Engineer: The target is tRNA 2-thiouridine synthesizing protein TusA, from Alphaproteobacteria: MADSDTLLDLRGLKCPLPALKTRKALSRVAAGTVIRVECTDPMAAIDIPHLIGDTGDHIEEQSREGDLLVFRIRKA

The starting minibinder is: SRFMRLYNKIAKKSVKEFIKLYEILKEKYKDDKELAEDIEEVIKILKEKGPRSSFLHAMAAAVIARGELGEYETFKELVREFKRDLKND

Predicted structure:
Amino acid sequence: MADSDTLLDLRGLKCPLPALKTRKALSRVAAGTVIRVECTDPMAAIDIPHLIGDTGDHIEEQSREGDLLVFRIRKA
Amino acid sequence: SRFMRLYNKIAKKSVKEFIKLYEILKEKYKDDKELAEDIEEVIKILKEKGPRSSFLHAMAAAVIARGELGEYETFKELVREFKRDLKND
């Protein structure tokens, strides 16, 4: 995790909470900020890309390690 | 899963149908006055401007699905967060 990333820990939250909280966090940060989202509901793999396509921000990285889903999202 | 089956059914519905479903959920949870007020606020916003994006339309359906499944604590948090997203849209 880059030192500049802002961590958003959403592990244990059920759909659609990870997406809604990610949207909220993105609305609070300046352009260029990277938010690292960590979540465990597999629906986040659908919900978060759907959100980002709607907001116009950028998913720079998306990975899965077991049950953990990680997104690095840059605010446009 | 039970959530996915229900979500897929609800997500095909119109905003007018969402409003009817939220009215039913308001009655189902009427004993929690804070939750009932939050649901009523969601209803008002949907009537006034609807969800203004496909993402918010999908979220409206997902919140209904959680409420119909009886997942009370998750539903209560979801209604509060979704209300804020609708207001800020």

Analyst: All structures and binding outcomes here are computed predictions, not measurements.

Engineer: With the start as our reference, the first swap is A62→Y in helix 4, where alanine rests against target P16. Does it improve recognition of the target?

Analyst: No, predicted recognition worsens sharply, and no reliable bound pose emerges. Tyrosine is probably too bulky for the space beside that proline.

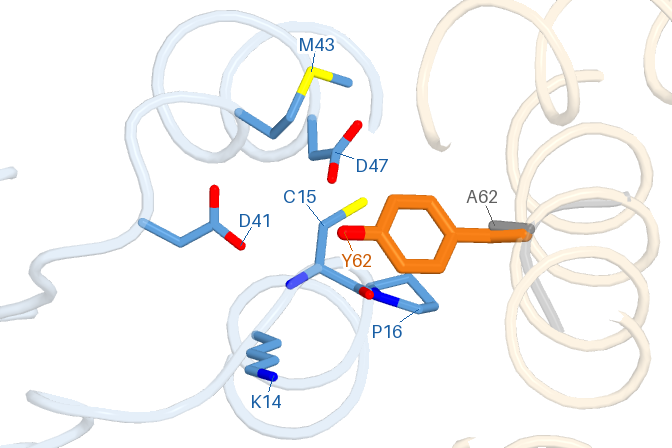
A62→Y laid onto the reference pose, with the old side chain gray, the new one orange, and target residues including C15, P16 and M43 blue. Each close-up shows one of several predicted models, with close polar atoms joined by dashes; the discussion ignores those that don't recur across predictions.

Engineer: Binder R66 lies against target K14 and hydrogen-bonds to the C15 backbone, while binder L78, in helix 5, touches target P16 and L17. After R66→E with L78→F, how well does this mutant bind?

Analyst: Probably far less well than before. It finds no convincing placement. Charge reversal or the larger ring could be responsible, and this pair cannot separate them.

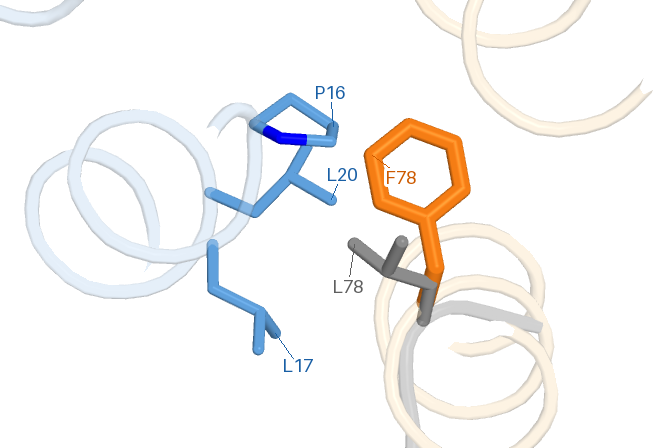
L78→F on the reference pose, beside target P16, L17 and L20.

Engineer: F55, in helix 4, nestles among target A19, L20, R23, H50, L51 and D54. Would F55→W be a gain or a loss for binding?

Analyst: A predicted loss. Tryptophan keeps those neighbours except H50, and binder S53 loses its hydrogen bond to target D54. The larger ring seems to fit this mostly nonpolar pocket awkwardly.

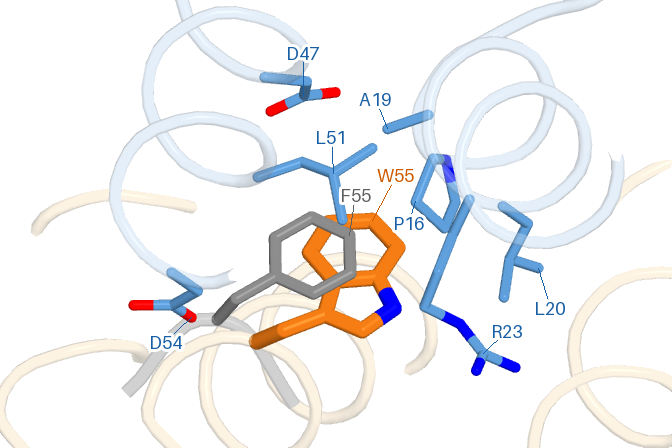
F55→W among target A19, L20, R23, L51 and D54.

Engineer: A58, also in helix 4, only grazes target H50. Give me a call on A58→K: keep, cut, or indifferent?

Analyst: Keep; predicted binding improves, and this becomes the reference. Lysine lies against target H50, although binder F55 leaves target L20. Its length probably bridges the gap, and its positive tip may suit the acidic target residues nearby.

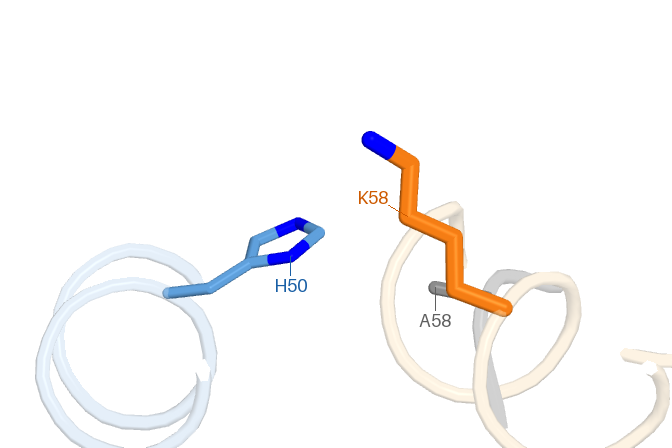
A58→K beside target H50.

Engineer: Back to the helix 4 arginine that meets target K14 and the C15 backbone. Does R66→L improve recognition?

Analyst: No, modelled recognition is much worse, with no dependable pose. Leucine's side chain is shorter and cannot donate a hydrogen bond, which suggests that nonpolar packing alone is not enough here.

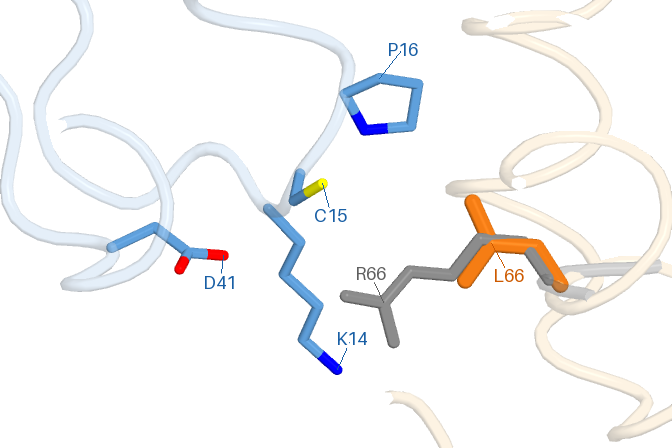
R66→L on the reference pose, near target K14, C15, P16 and D41.

Engineer: Binder F55 now touches target A19, R23, H50, L51 and D54. After F55→E, how well does the mutant bind?

Analyst: Probably far less well. Glutamate retains only target R23, forming a salt bridge. Binder D85 gains a bridge to target K24 and binder R84 moves away from that lysine, but binder S54 and D89 lose their links to target H50 and R23. The new charge pairs apparently cannot replace the ring's broad packing.

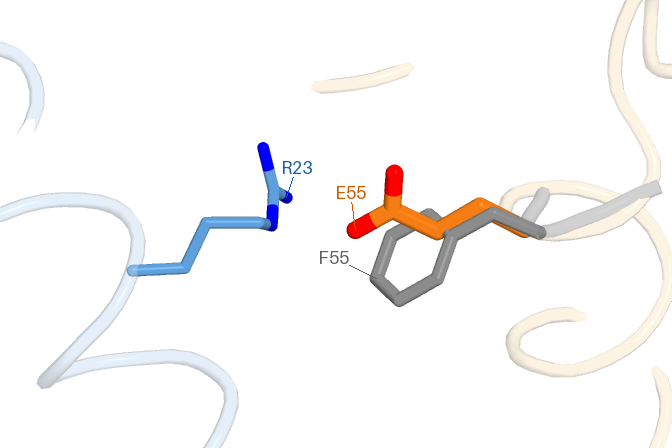
F55→E beside target R23, with the old binder laid onto the new pose.

Engineer: Take that same phenylalanine together with M59, a turn along helix 4, which covers target P16 and L20. Would F55→Y with M59→I be a gain or a loss?

Analyst: Neither one, by prediction, so the reference stays. Tyrosine keeps the ring's partners except target R23, and isoleucine still covers P16 and L20. Binder E81 picks up target L20, while binder D89 loses its bridge to R23. Together, these conservative swaps seem to preserve most of the fit.

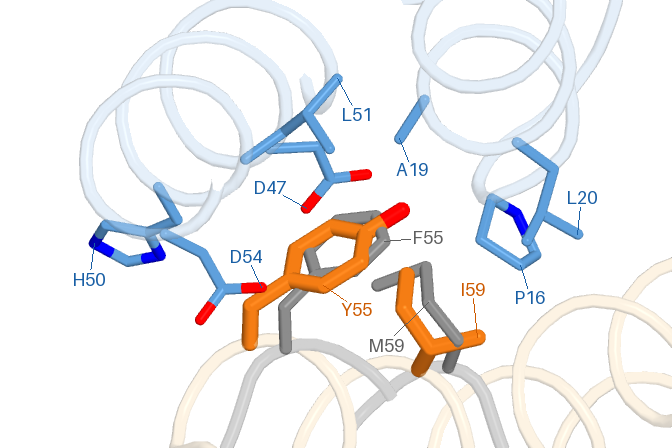
F55→Y and M59→I among target P16, A19, L20, H50, L51 and D54.

Engineer: Binder K58 leans on target H50. What is your call on K58→L: keep, cut, or indifferent?

Analyst: Cut; computed binding worsens. Leucine still touches H50, and binder F55 regains target L20, but binder S54 loses its hydrogen bond to H50. Reaching the histidine seems insufficient, so lysine's charge or flexibility probably matters too.

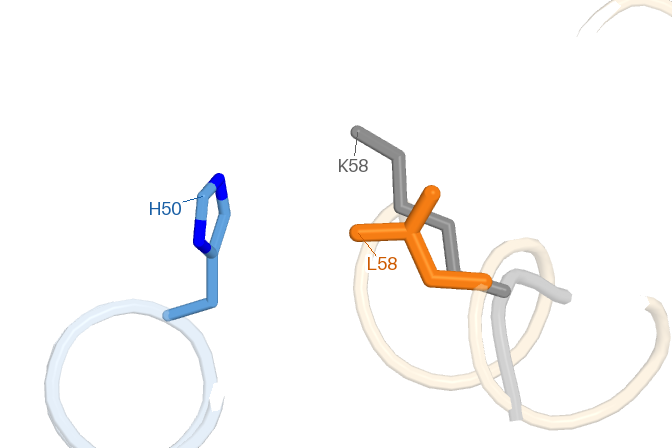
K58→L beside target H50.

Engineer: R66→D replaces the arginine at target K14 and C15 with a short acid. Does that improve recognition?

Analyst: No, predicted recognition falls steeply, and the mutant has no clear docking position. Aspartate cannot supply arginine's hydrogen bond, and its charge may sit badly near target D41.

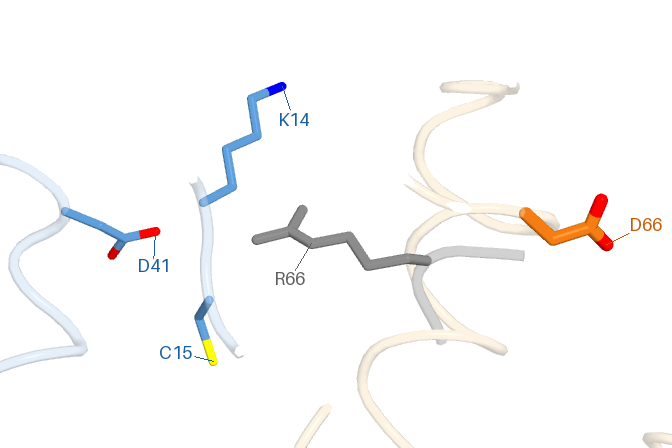
R66→D on the reference pose, near target K14, C15 and D41.

Engineer: The binder's F55 ring touches acidic D54 on the target, as well as A19, R23, H50 and L51. How well does F55→K bind?

Analyst: Probably much less well than the reference. No trustworthy complex forms. Lysine lacks the flat aromatic face and would likely bury a charge close to target R23.

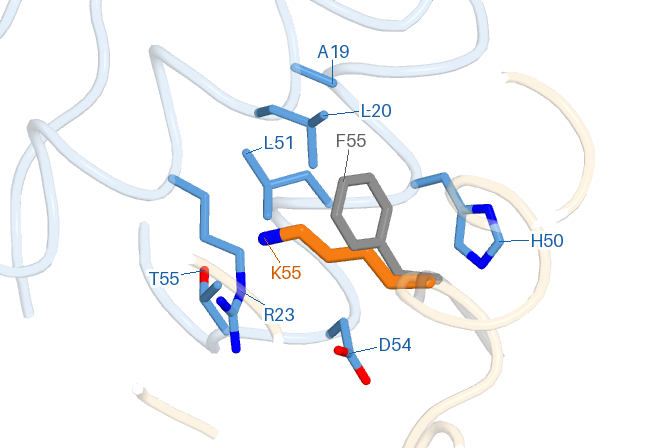
F55→K on the reference pose, among target A19, R23, H50, L51 and D54.

Engineer: Binder S53, in a loop, hydrogen-bonds to target D54, and binder M59 sits over target P16 and L20. Would S53→H with M59→Y be a gain or a loss?

Analyst: A large predicted loss, leaving the pose uncertain. Histidine may break the hydrogen bond, or tyrosine may crowd the proline, but neither swap can be blamed alone.

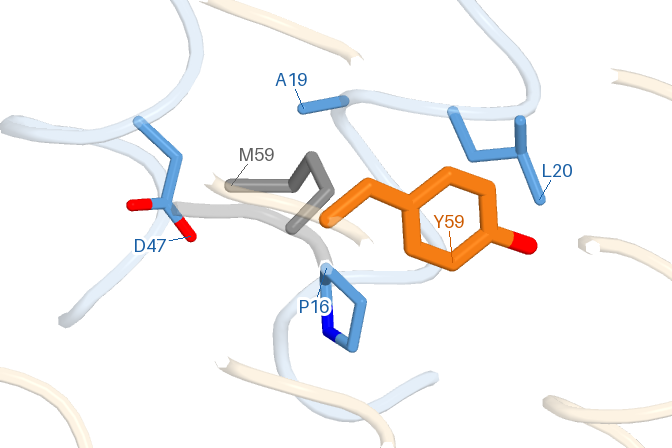
M59→Y near target P16, A19, L20 and D47.

Engineer: Now R66→E by itself, at the contact with target K14 and the C15 backbone. Keep, cut, or indifferent?

Analyst: Cut; expected binding is far worse, again without a settled pose. Glutamate is longer than aspartate but no better a donor, so the missing hydrogen bond remains a likely cause. This swap could account for the earlier paired result, leaving the effect of L78→F unknown.

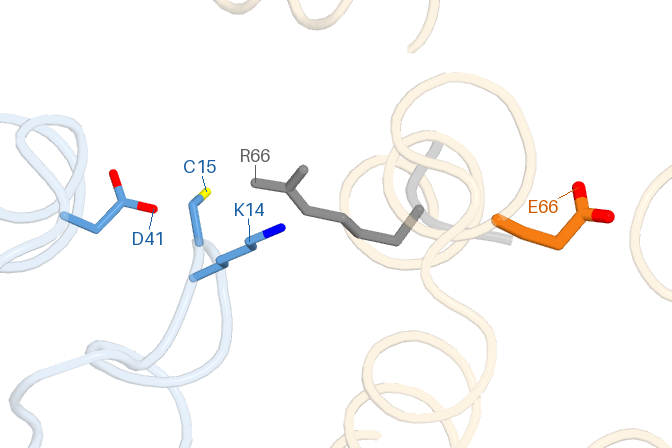
R66→E on the reference pose, near target K14, C15 and D41.

Engineer: Y7, in helix 1, makes no consistent contact with the target. Does Y7→R improve recognition?

Analyst: Yes, predicted recognition improves, making this the reference. Arginine forms a salt bridge with target D47, and binder F55 adds a backbone hydrogen bond with target D54. The long, positive side chain probably helps by giving that exposed acid a partner.

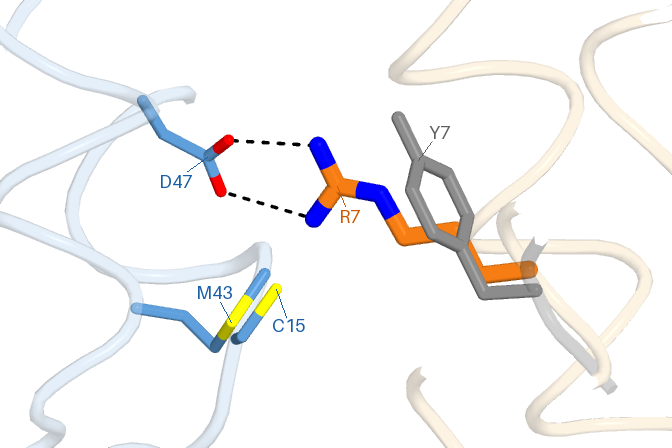
Y7→R near target C15, M43 and D47.

Engineer: Return to binder A62, against target P16. After A62→L, how well does the mutant bind?

Analyst: Probably far less well. Leucine still touches P16, binder F55 regains target L20, and binder K58 pairs with target D47, but binder R7 loses its own bridge to D47. The extra bulk seems to shift how the binder sits.

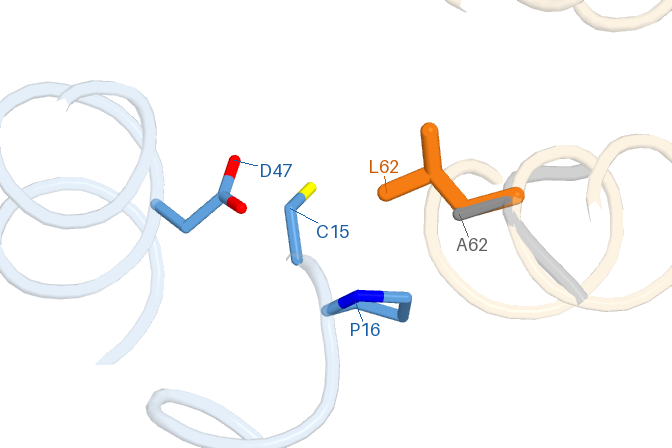
A62→L near target C15, P16 and D47.

Engineer: Would A62→V, against the same proline, be a gain or a loss?

Analyst: A large loss in the predictions. Valine touches target C15 and P16, and binder F55 regains target L20. However, binder R7 lets go of target D47, and target K14 loses both its packing with binder R66 and a salt bridge with binder E71. Even a small branched side chain appears to act as a wedge.

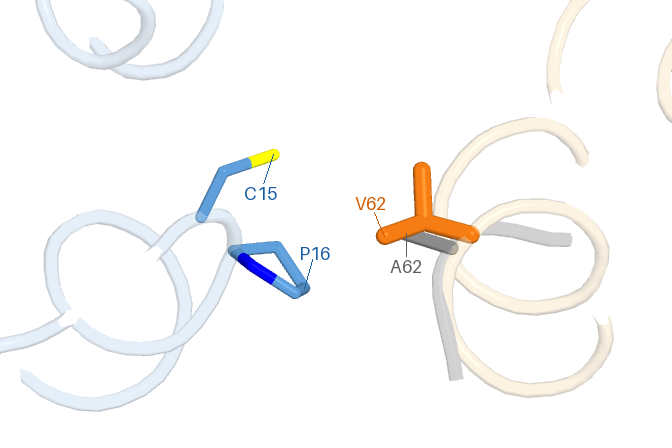
A62→V beside target C15 and P16.

Engineer: Binder F55 has its pocket between target A19, R23, H50 and L51, plus packing and a backbone bond with D54. Your call on F55→H?

Analyst: Cut; modelled binding worsens greatly. Histidine touches only target R23, and binder R7, S54 and M59 lose their links to target D47, H50 and P16, respectively. A smaller, more polar ring probably cannot anchor helix 4.

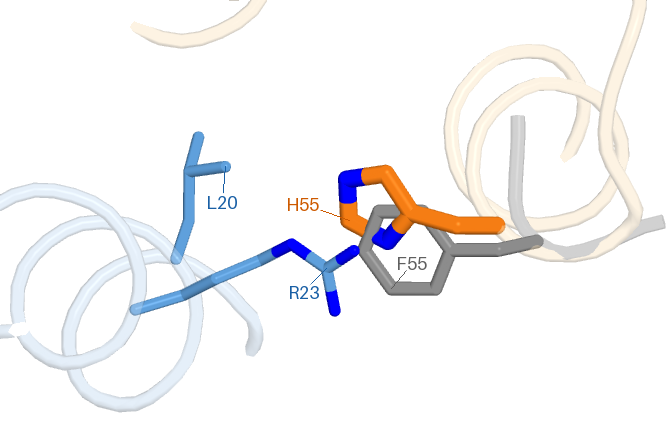
F55→H near target L20 and R23, with the old binder laid onto the new pose.

Engineer: R84, in helix 5, sits close to another positive charge, target K24. Does R84→D improve recognition?

Analyst: Yes, computed recognition improves, and this mutant becomes the reference. Aspartate forms a salt bridge with K24, and binder D85 now touches target L20. Turning repulsion into attraction is the likely reason.

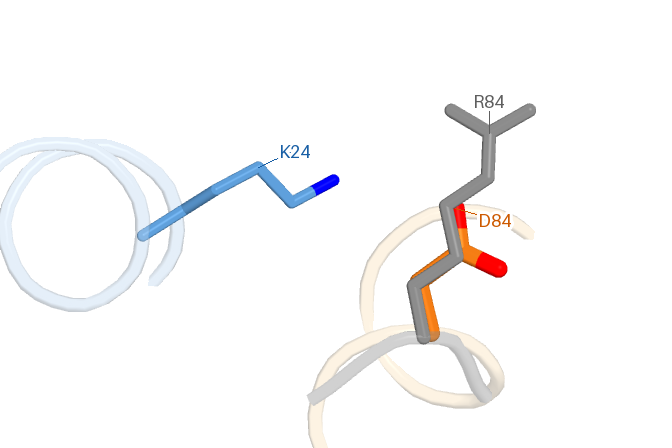
R84→D beside target K24.

Engineer: Also in helix 5, L78 touches target P16 and L17. Binder D85 touches target L20 and has a salt bridge and a backbone hydrogen bond with R23. After L78→S with D85→V, how well does the mutant bind?

Analyst: Probably far better than before, so both swaps enter the reference. Serine keeps only target P16, while valine rests on L20 and R23. Binder R7 gains target C15, binder F55 adds a backbone bond with target H50, and binder L56 leaves target R23. Valine may suit the leucine and the arginine's nonpolar stem, or serine may let the helix settle closer. Neither gets the credit alone.

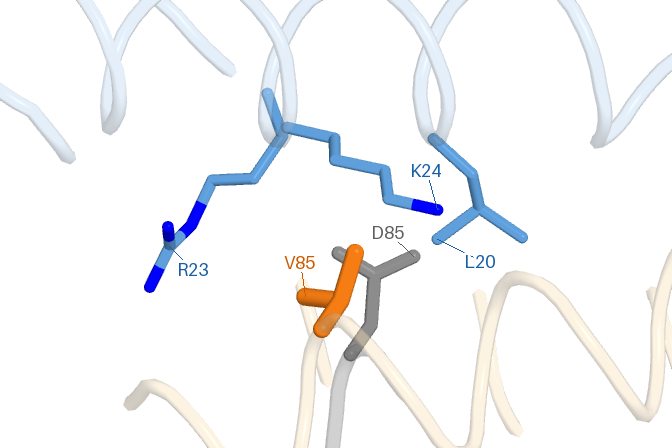
D85→V near target L20, R23 and K24.

Engineer: M4, in helix 1, lies against target M43. Would M4→E be a gain or a loss?

Analyst: Neither one; predicted binding is about the same, and the reference keeps methionine. Glutamate still touches M43, perhaps because its carbon stem supplies enough packing.

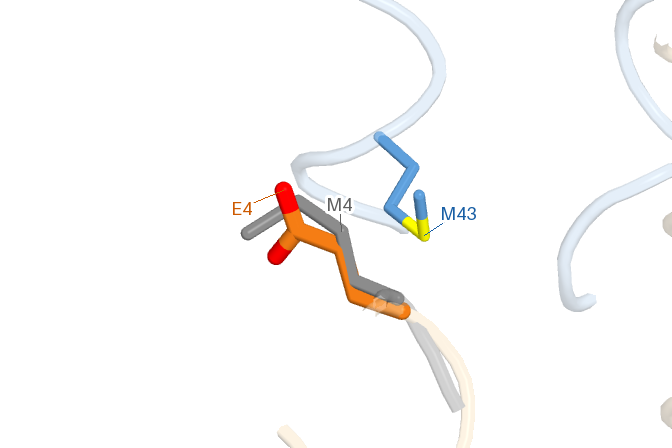
M4→E beside target M43.

Engineer: Which design comes out best overall?

Analyst: The one carrying Y7→R, A58→K, L78→S, R84→D and D85→V. It is predicted to bind far better than the start, with a confidently modelled interface: SRFMRLRNKIAKKSVKEFIKLYEILKEKYKDDKELAEDIEEVIKILKEKGPRSSFLHKMAAAVIARGELGEYETFKESVREFKDVLKND

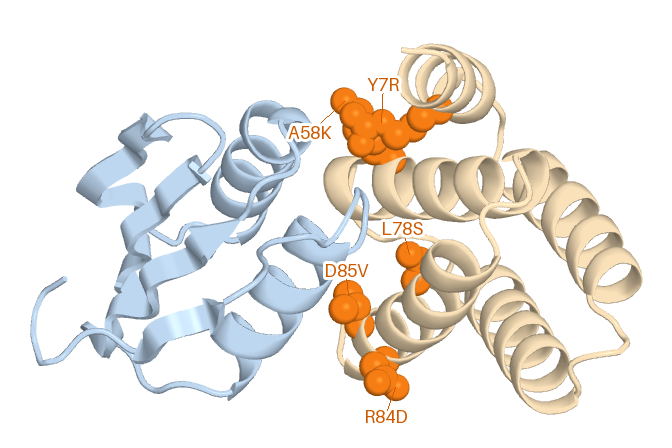
The whole final complex, with the target pale blue, the binder pale orange, and side chains that differ from the start as orange spheres.

Engineer: What does this target want from a binder?

Analyst: The predictions favor an interface centred on binder helix 4. Position 55 wants phenylalanine among target A19, R23, H50, L51 and D54, and position 59 a nonpolar chain over target P16 and L20. Tyrosine and isoleucine are tolerated there as a pair. Position 62 is best left as alanine against target P16, and 66 as arginine, bonding to the target's C15 backbone.

Around that core, they favor arginine at 7 for target D47, lysine at 58 along target H50, and aspartate at 84 for target K24, while binder E77 and E81 pair with target K21. Serine at 78 and valine at 85 are favored together, and position 4 accepts methionine or glutamate.

They argue against added bulk at 62, leucine or an acid at 66, leucine in place of lysine at 58, and a positive charge at 84. At 55, tryptophan is a predicted loss, and histidine or a charged side chain a much larger one, even when it makes a new salt bridge.